The surface covered by this antibody Fv lay on a PqqD family protein from Actinomycetes. It ran along a strand, through a short loop and onto neighbouring helices, mixing acidic and hydrophobic side chains. Every structure and outcome described here was computed from a predicted interface, and none was confirmed by experiment.

Target sequence: MTPDSVPVPRLDVRFRNIRGQVLIARGEDALELTEAAAFVFRRIDGTRTVRRIGEELAAEYGIGADEAVTDAGDVLTHLAEAGFIGVEAPSS

Starting design: VH: QVQLVQSGAEVKKPGSSVKVSCKASGYTFTIYAISWVRQAPGQGLEWIGGIGPHSGTANYNAKFQGRVTITVDKSTTTAYMELSSLRSEDTAVYFCARGLDKWIISGGDVWGQGTTVTVSS VL: DIQMTQSPSSLSASVGDRVTITCKASQSIRDFLAWYQQKPGKAPKFLIYAASKLQSGVPDRFSGSGSGTDFTLTISSLQPEDFATYFCQQDKLTPLTFGQGTKLEIK

This is the structural model for those sequences.
């Protein structure tokens, strides 16, 4: 996923945060996220780019913007490959 | 350089408590999960629990629920694990580990040196 | 909880041998599997993540494969420094769980 890619939420994915256990579930499948990954996941709205999500991550966690954009792109790529989010076609 | 440095070895009596520290350096402390893992002599690895340092919210292996408390101090970038009501079977090396990446809870890519806790009468 | 079962529990091999260690999960963990190397008196050393991806600095004689429930660690040409115990670990769901370990002894 590139910084200009736009991740898309899936309607069949549920998010739960129960006493520090953060889960996303789709059907019978579930994945447990760190709090930082959960922060990124919750910014997926079909309009924010990977770059914008990374900038928000940088501001929240006090890390460099370039690092955060790379990190957000990495996690979002993994979540898309695992089938927990969608991706709009990149506009290059 | 990313490092986790743990407190020194402890010798304890049954029924007492131990609190192990894990000082992190070389990275942004709040963005990676910290896990605690133990290893009894000649045994495998057992995950005790973990913590998200940004929120301070801990998640525990049910086996230890009620006996373990995991905390962080963000100002000193230090994680703590306290295990109470110690028994002889709690004798082990206790490790802290930083999660492999920022996104999944894992055993970890960087480990502390380990803290030996011996519980004997 | 997801149980991880390794085989064999121990094995002996010679320098230059190809060595294979297997790990089985009690339910699908997709590719959320890591491999660790541990030498006596040391913390585990991270080798492989996502079932098949080598950590930076790990020699390419190490490889991982598998998905779902069945996973393999392979050392293509065993070196003297590879004498250790190897653990698999699932990181899909907490509690994180480890295989019981495979002790690799060099003849």
């Amino acid at each position: 996923m590139t910084p200009d890619s736009v991740p898309v939420p899936r309607l069949d994915v549920r998010f739960r945060n129960i006493r520090g256990q953060v889960l996303i579930a789709r059907g019978e499948d579930a994945l447990e996220l760190t709090e930082a990954a959960a922060f990124v996941f919750r910014r997926i709205d079909g309009t924010r780019t990977v770059r914008r999500i990374g900038e928000e991550l940088a501001a929240e966690y006090g890390i460099g913007a370039d690092e955060a954009v790379t990190d957000a792109g990495d996690v979002l790529t993994h979540l898309a490959e695992a089938g927990f989010i969608g991706v709009e076609a990149p506009s290059s | 350089q990313v490092q986790l440095v743990q407190s020194g070895a402890e010798v304890k009596k049954p029924g007492s408590s131990v609190k192990v520290s894990c000082k992190a350096s070389g990275y942004t402390f709040t963005i990676y999960a910290i896990s605690w893992v133990r290893q009894a002599p000649g045994q495998g690895l057992e995950w005790i629990g973990g913590i998200g340092p940004h929120s301070g919210t801990a998640n525990y292996n049910a086996k230890f629920q009620g006996r373990v408390t995991i905390t962080v101090d963000k100002s000193t970038t230090t994680a703590y694990m306290e295990l109470s009501s110690l028994r002889s079977e709690d004798t082990a090396v206790y490790f802290c580990a930083r999660g492999l990446d920022k996104w999944i809870i894992s055993g970890g890519d960087v480990w502390g040196q380990g803290t030996t806790v011996t519980v004997s009468s | 909880d997801i149980q991880m079962t390794q085989s064999p529990s121990s094995l002996s091999a010679s320098v230059g041998d190809r060595v294979t260690i297997t790990c089985k999960a009690s339910q699908s963990i997709r590719d959320f599997l890591a491999w660790y190397q541990q030498k006596p008196g040391k913390a585990p050393k991270f080798l492989i993540y996502a079932a098949s991806k080598l950590q930076s600095g790990v020699p390419d004689r190490f490889s991982g494969s598998g998905s779902g429930t069945d996973f393999t660690l392979t050392i293509s040409s065993l070196q003297p420094e590879d004498f250790a115990t190897y653990f698999c670990q699932q990181d899909k769901l907490t509690p994180l769980t480890f295989g019981q370990g495979t002790k690799l002894e060099i003849k």

Binder residues carry H: or L: for the heavy or light chain and are numbered sequentially along each, while target residues have no prefix. At the start, CDR-H3 lay across Thr34 and the adjacent helices, CDR-H1 and CDR-H2 reached Glu35 and the stretch from Glu60 to Ile63, and the light chain met the strand from Asp29 to Glu32. Each step was made on the running best and compared with it.

## Step 1: H:G52A, H:A58K and L:T94N

With H:G52A and H:A58K in CDR-H2 and L:T94N in CDR-L3, the design was far less likely to bind, by the model. H:Gly52 had only grazed Glu35, and H:Ala58 had brushed Arg19 and Gly20, whereas L:Thr94 had hydrogen-bonded to Gln21 and Glu32. The variant could not be placed reliably on the target, so no new contacts could be read. The starting design was retained.

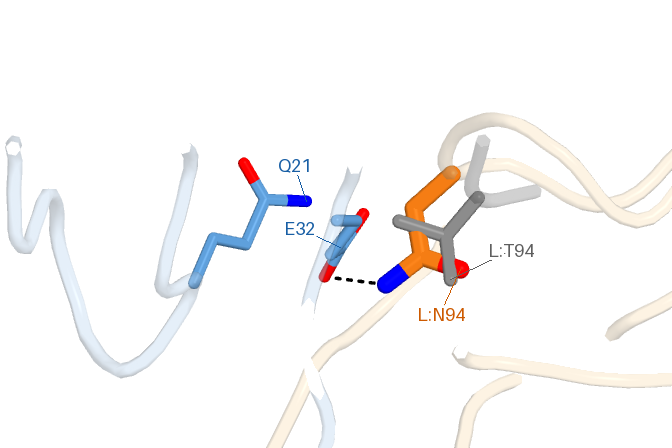
L:T94N beside Gln21 and Glu32, with the old side chain in gray, the new one in orange and target residues in blue. Dashes in these pictures mark polar contacts in a single prediction; a bond that most other predictions lack is treated as absent in the text.

## Step 2: H:W103F and H:I104Y

The CDR-H3 changes H:W103F and H:I104Y improved the modelled interface. H:Phe103 kept the tryptophan's backbone pairing with Thr34 and its packing against Ala36, Ala37, Asp71 and Val75, and also reached Leu57. Where H:Ile104 had rested on Leu31, H:Tyr104 lay against Leu33, His78 and Leu79 and hydrogen-bonded to His78. The two rings probably fitted this largely hydrophobic patch better, although their contributions were not separated. Both were carried forward.

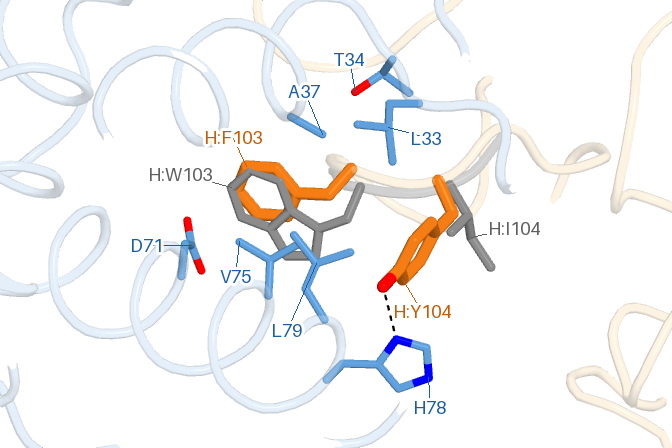
H:W103F and H:I104Y among Leu33, Thr34, Ala37, Asp71, Val75, His78 and Leu79.

## Step 3: H:G52S, L:R30Y and L:L93R

Together, H:G52S, L:R30Y and L:L93R were disfavored by the calculation and were dropped. H:Ser52 gained a hydrogen bond to Glu35, and L:Arg93 stayed as peripheral as the leucine had been. In CDR-L1, L:Tyr30 gave up the arginine's salt bridge to Asp29 and merely brushed Ala82. That loss, with the loss of a backbone hydrogen bond from H:His54 to Glu35, may have outweighed the gains.

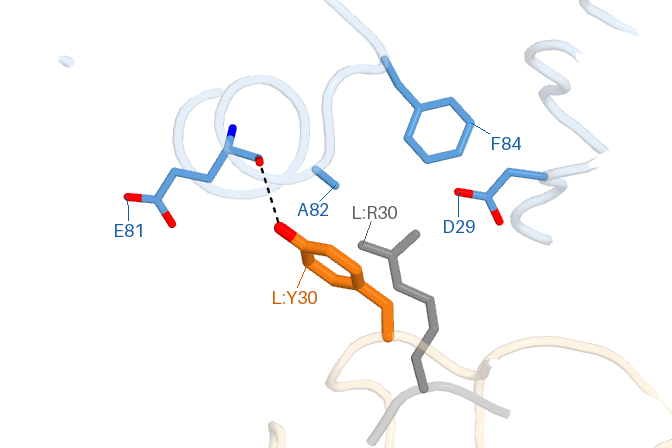
L:R30Y near Asp29, Glu81, Ala82 and Phe84.

## Step 4: H:A33R, H:T57N and L:K92R

The combination of H:A33R, H:T57N and L:K92R was favored by the calculation. In CDR-H1, H:Arg33 reached Thr34, where alanine had made no lasting contact. In CDR-H2, H:Asn57 kept the threonine's contact with Gly20, met Arg19 and hydrogen-bonded to Glu35. L:Arg92 preserved the salt bridge to Asp29 and added a hydrogen bond to the Ala30 backbone. Longer polar side chains apparently compensated for the backbone bonds that H:His54 and H:Ser55 lost with Glu35. All three changes joined the running best.

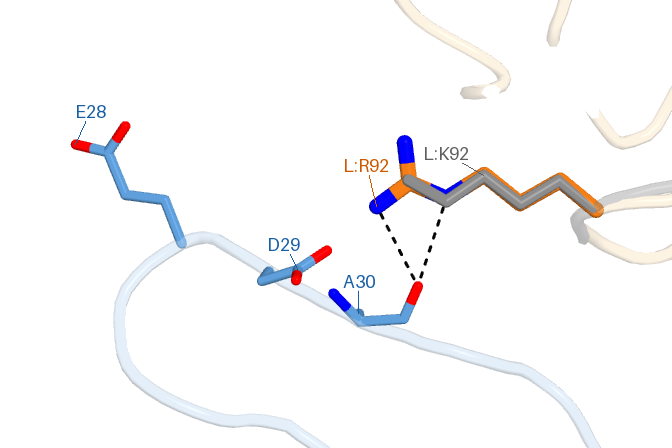
L:K92R beside Glu28, Asp29 and Ala30.

## Step 5: H:N59Y and H:K102T

After H:N59Y in CDR-H2 and H:K102T in CDR-H3, the modelled interface deteriorated sharply, and neither was kept. H:Tyr59 settled against Gln21, which the asparagine had only skimmed. H:Thr102 kept a backbone hydrogen bond to Thr34 but could not replace the lysine's salt bridges to Glu67 and Asp71, and H:Phe103 lost its backbone pairing with Thr34. Removing the charge opposite two carboxylates was a plausible cause.

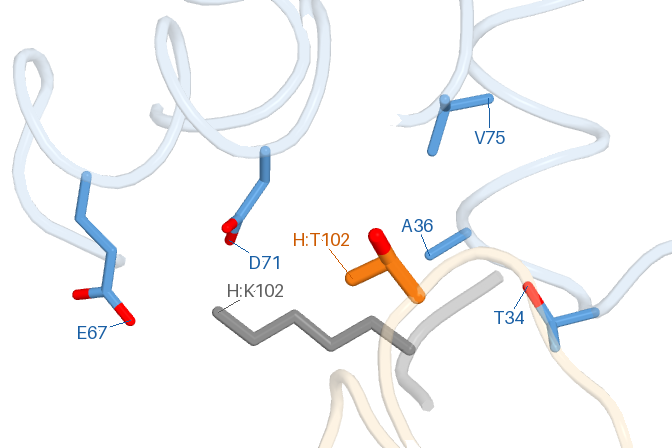
H:K102T with Thr34, Ala36, Glu67 and Asp71.

## Step 6: H:Y104I

The single change H:Y104I made the design less likely to bind, by the model. Tyrosine had packed against Leu33 and His78, while the restored isoleucine hardly reached them. The ring's length and flat face seemed to suit this site, suggesting that it had contributed in step 2. Tyrosine stayed.

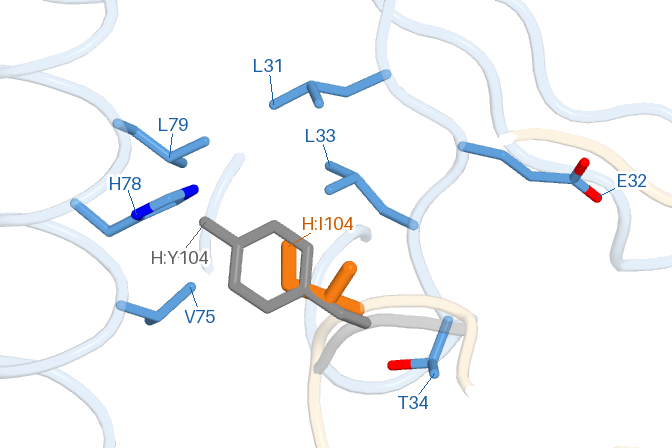
H:Y104I near Leu31, Leu33, His78 and Leu79.

## Step 7: H:I31W, H:K102F and L:R92V

The set H:I31W, H:K102F and L:R92V was predicted to be very harmful and was discarded. In CDR-H1, H:Trp31 extended beyond the isoleucine's partners, Tyr61 and Ile63, to Leu57 and Asp71. H:Phe102 found hydrophobic neighbours, and L:Val92 paired with the Glu32 backbone. However, the salt bridges of H:Lys102 and L:Arg92 vanished, as did a hydrogen bond from H:Thr30 to the Tyr61 backbone. Extra packing appeared to be a poor substitute for these polar contacts.

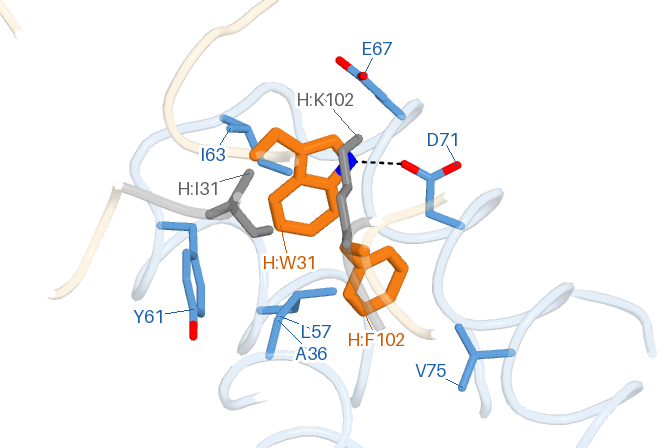
H:K102F and H:I31W among Leu57, Tyr61, Ile63, Glu67 and Asp71.

## Step 8: H:I31F

On its own, H:I31F was strongly disfavored by the calculation. Phenylalanine kept the contacts with Tyr61 and Ile63 and added Ala36, Leu57 and Asp71, yet H:Thr30 again lost its bond to Tyr61. The ring may have nudged the loop out of a position that the compact, beta-branched isoleucine allowed. Touching more of the target brought no predicted benefit, and isoleucine remained.

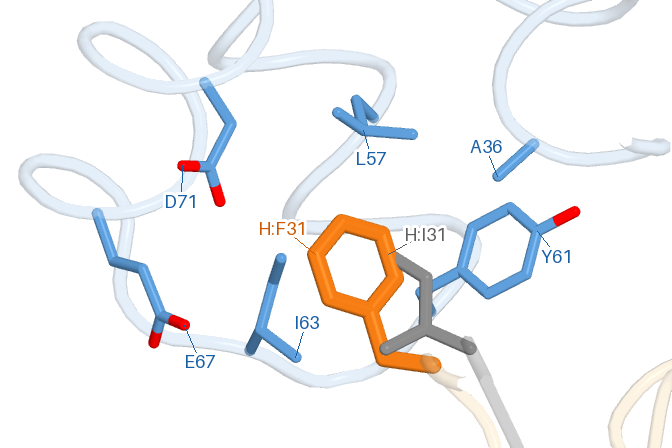
H:I31F with Ala36, Leu57, Tyr61, Ile63 and Asp71.

## Step 9: H:I31H and H:N57Q

Pairing H:I31H with H:N57Q left the design much less likely to bind, by the model. H:His31 still lay against Tyr61 and Ile63, but H:Thr28 left Ile63 and the H:Thr30 bond disappeared. H:Gln57 hydrogen-bonded to Asn17 instead of Glu35, although nearby backbone bonds to Glu35 returned. Either loop could have been responsible, and the running best stood.

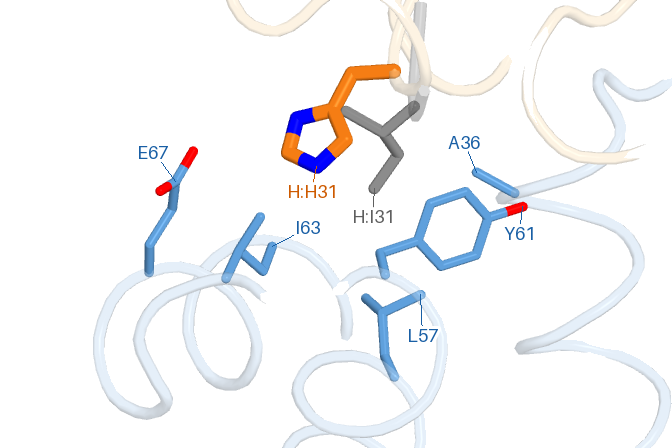
H:I31H beside Leu57, Tyr61 and Ile63.

## Step 10: H:I31L, H:R33L and L:R30P

With H:I31L, H:R33L and L:R30P, the modelled interface deteriorated greatly. The replaced residues had supplied, respectively, packing against Tyr61 and Ile63, contact with Thr34, and a salt bridge to Asp29. Proline could not form that bridge and might have distorted CDR-L1, but no dependable arrangement of the complex emerged to show the cause. None of the changes was kept.

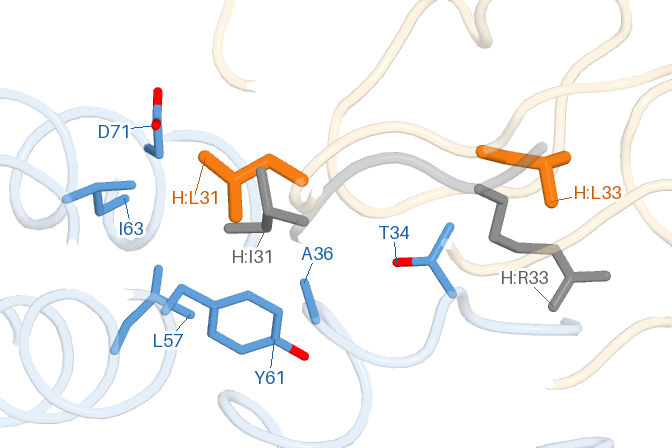
H:I31L and H:R33L near Thr34, Ala36, Tyr61 and Ile63.

## Step 11: H:I31M, H:N59R and H:I105F

The changes H:I31M, H:N59R and H:I105F were heavily disfavored by the calculation and were set aside. H:Met31 kept the isoleucine's partners, H:Phe105 likewise stayed against Glu32, Leu33 and Thr34, and H:Arg59 gained a salt bridge to Glu32. The H:Thr30 bond was lost once more, but otherwise the contacts did little to explain so large a decline.

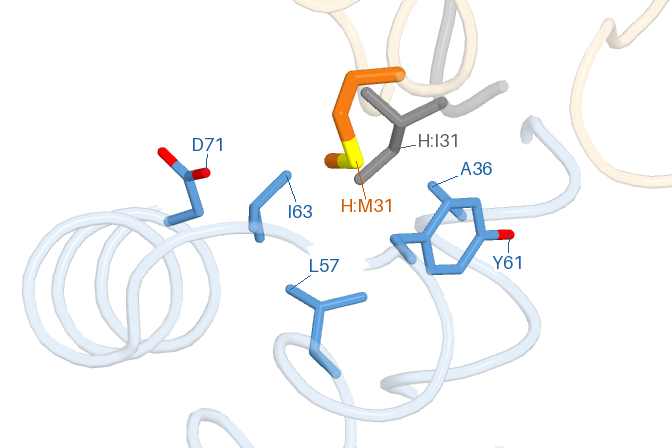
H:I31M among Ala36, Leu57, Tyr61 and Ile63.

## Step 12: H:K102M and L:R92H

Introducing H:K102M and L:R92H was predicted to be harmful. Methionine, similar to lysine in length but uncharged, lay against Ala36 and Tyr61 without bridging to Glu67 or Asp71. L:His92 lost the arginine's bonds to Asp29 and Ala30, and H:Phe103 lost its backbone pairing with Thr34. The result again suggested a preference for positive charge opposite these acids, and both basic residues were retained.

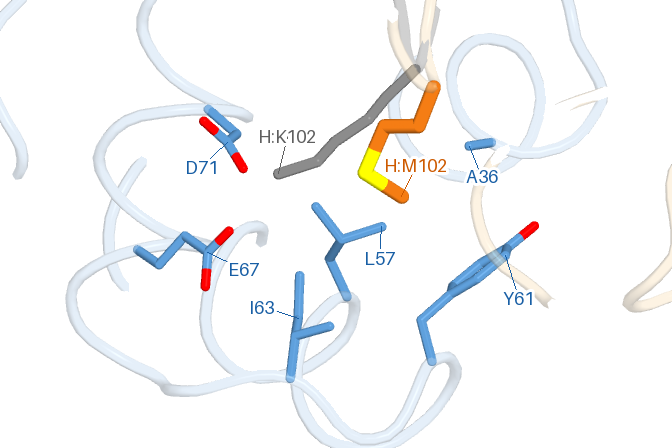
H:K102M with Ala36, Tyr61, Glu67 and Asp71.

## Step 13: L:R30K and L:T94N

The light-chain changes L:R30K and L:T94N made binding far less likely, by the model, and were dropped. L:Lys30 preserved the salt bridge to Asp29 and added a hydrogen bond to the Ala82 backbone. L:Asn94 kept a backbone bond to Glu32 but lost the threonine's packing and its side-chain bonds to Gln21 and Glu32. The contacts therefore pointed to L:T94N as the likelier cause.

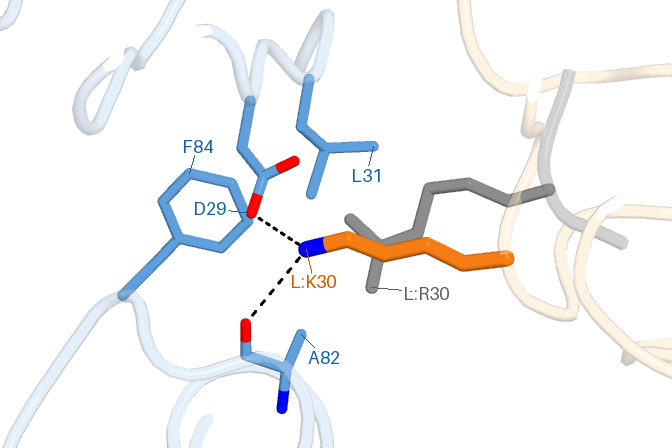
L:R30K beside Asp29, Leu31, Ala82 and Phe84.

## Step 14: H:F103K and H:I105L

When CDR-H3 received H:F103K and H:I105L, the modelled interface deteriorated severely. H:Lys103 lost the phenylalanine's packing and backbone bonds and only skimmed Thr34, Ala37 and Asp74. H:Leu105 held Glu32 but let go of Leu33 and Thr34. The binder also moved on the target, shedding contacts in CDR-H1 and CDR-H2. A charged amine was probably ill suited to the ring's hydrophobic site. The running best was unchanged.

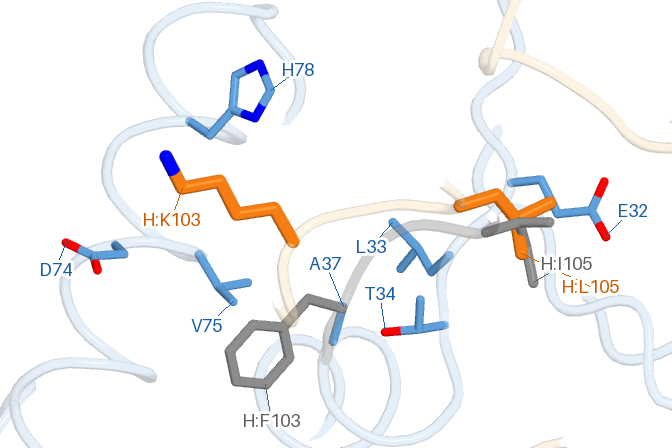
H:F103K and H:I105L near Glu32, Leu33, Thr34, Ala37, Asp74 and Val75.

## Step 15: H:L100Y

The CDR-H3 change H:L100Y was predicted to be helpful and was carried forward. Neither leucine nor tyrosine made a persistent contact with the target, so direct contacts did not explain the gain. Further along the loop, H:Ile105 exchanged its packing against Thr34 for a backbone pairing with Glu32. The tyrosine may have acted indirectly, settling the loop against the target's strand.

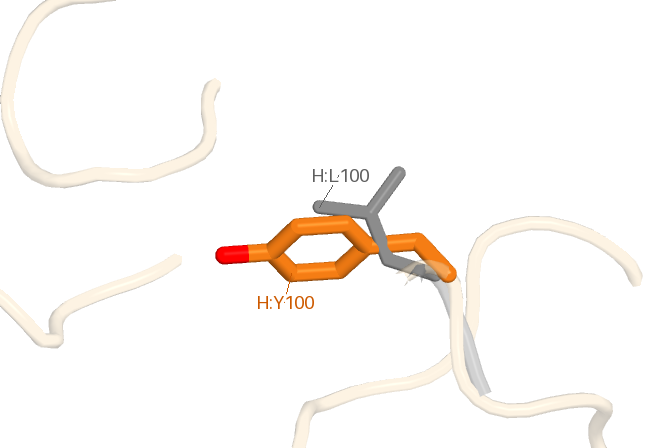
H:L100Y, with no target residue close enough to be drawn.

## Step 16: L:R30K

Made alone, L:R30K was predicted to be essentially neutral, and the running best kept its arginine. Both side chains formed the salt bridge to Asp29, so charge seemed to matter more than the group that carried it. This strengthened the case against L:T94N in step 13, although the design had since acquired H:Tyr100.

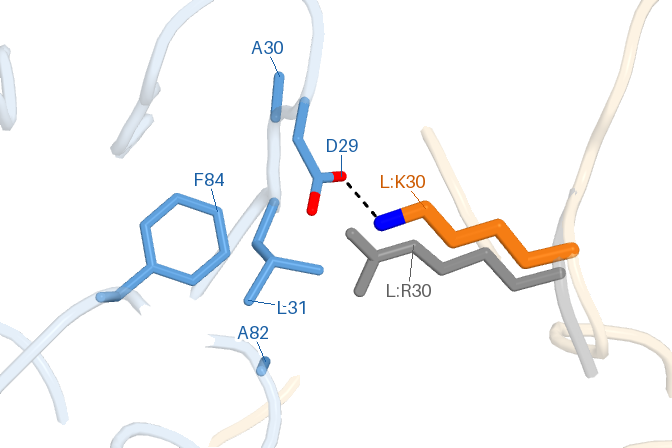
L:R30K with Asp29, Ala30, Leu31 and Ala82.

## Step 17: H:T28S and H:N59D

The pair H:T28S and H:N59D was disfavored by the calculation and was not adopted. Lacking threonine's methyl group, H:Ser28 only brushed Ile63, and H:Thr30 lost its bond to Tyr61. H:Asp59 grazed Gly20, whereas the asparagine had grazed Glu32. Looser CDR-H1 packing, an added negative charge near an acidic surface, or both may have been responsible.

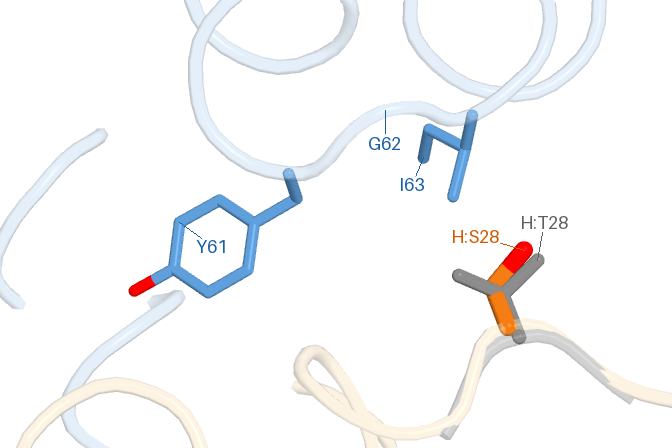
H:T28S beside Tyr61, Gly62 and Ile63.

## The resulting design and the target's preferences

The overall best was the design from step 15, which carried H:A33R, H:T57N, H:L100Y, H:W103F, H:I104Y and L:K92R. It was far more likely to bind than the starting design, by the model, and its interface was predicted with confidence.

Final design: VH: QVQLVQSGAEVKKPGSSVKVSCKASGYTFTIYRISWVRQAPGQGLEWIGGIGPHSGNANYNAKFQGRVTITVDKSTTTAYMELSSLRSEDTAVYFCARGYDKFYISGGDVWGQGTTVTVSS VL: DIQMTQSPSSLSASVGDRVTITCKASQSIRDFLAWYQQKPGKAPKFLIYAASKLQSGVPDRFSGSGSGTDFTLTISSLQPEDFATYFCQQDRLTPLTFGQGTKLEIK

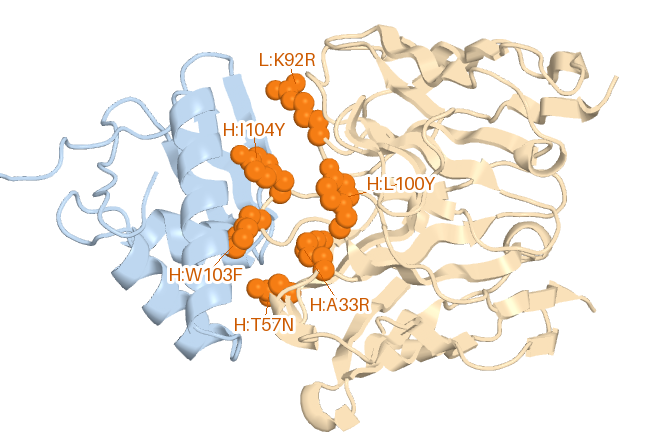
The whole final complex, with the target in pale blue, the binder in pale orange and side chains that differ from the start as orange spheres.

The predictions favored an aromatic centre in CDR-H3, with H:Phe103 against Ala36, Ala37, Leu57 and Val75, and H:Tyr104 against Leu33 and His78. Backbone pairing with Thr34 and Glu32 held this loop, perhaps helped by H:Tyr100. Around it, they favored positive side chains facing the acids: H:Lys102 at Glu67 and Asp71, arginine or lysine at L:30 for Asp29, and L:Arg92 at the Ala30 backbone. The preferred design also had small polar partners, L:Thr94 for Gln21 and Glu32 and H:Asn57 for Glu35, and placed H:Arg33 on Thr34. Many of these preferences were inferred from combined changes.

At Tyr61 and Ile63, the calculation preferred the beta-branched set of H:Thr28, H:Thr30 and H:Ile31. Every design that replaced H:Ile31 fared far worse, although only phenylalanine was tested alone. The predictions also argued against trading salt bridges for hydrophobic bulk, placing a charge at H:103, or putting asparagine at L:94.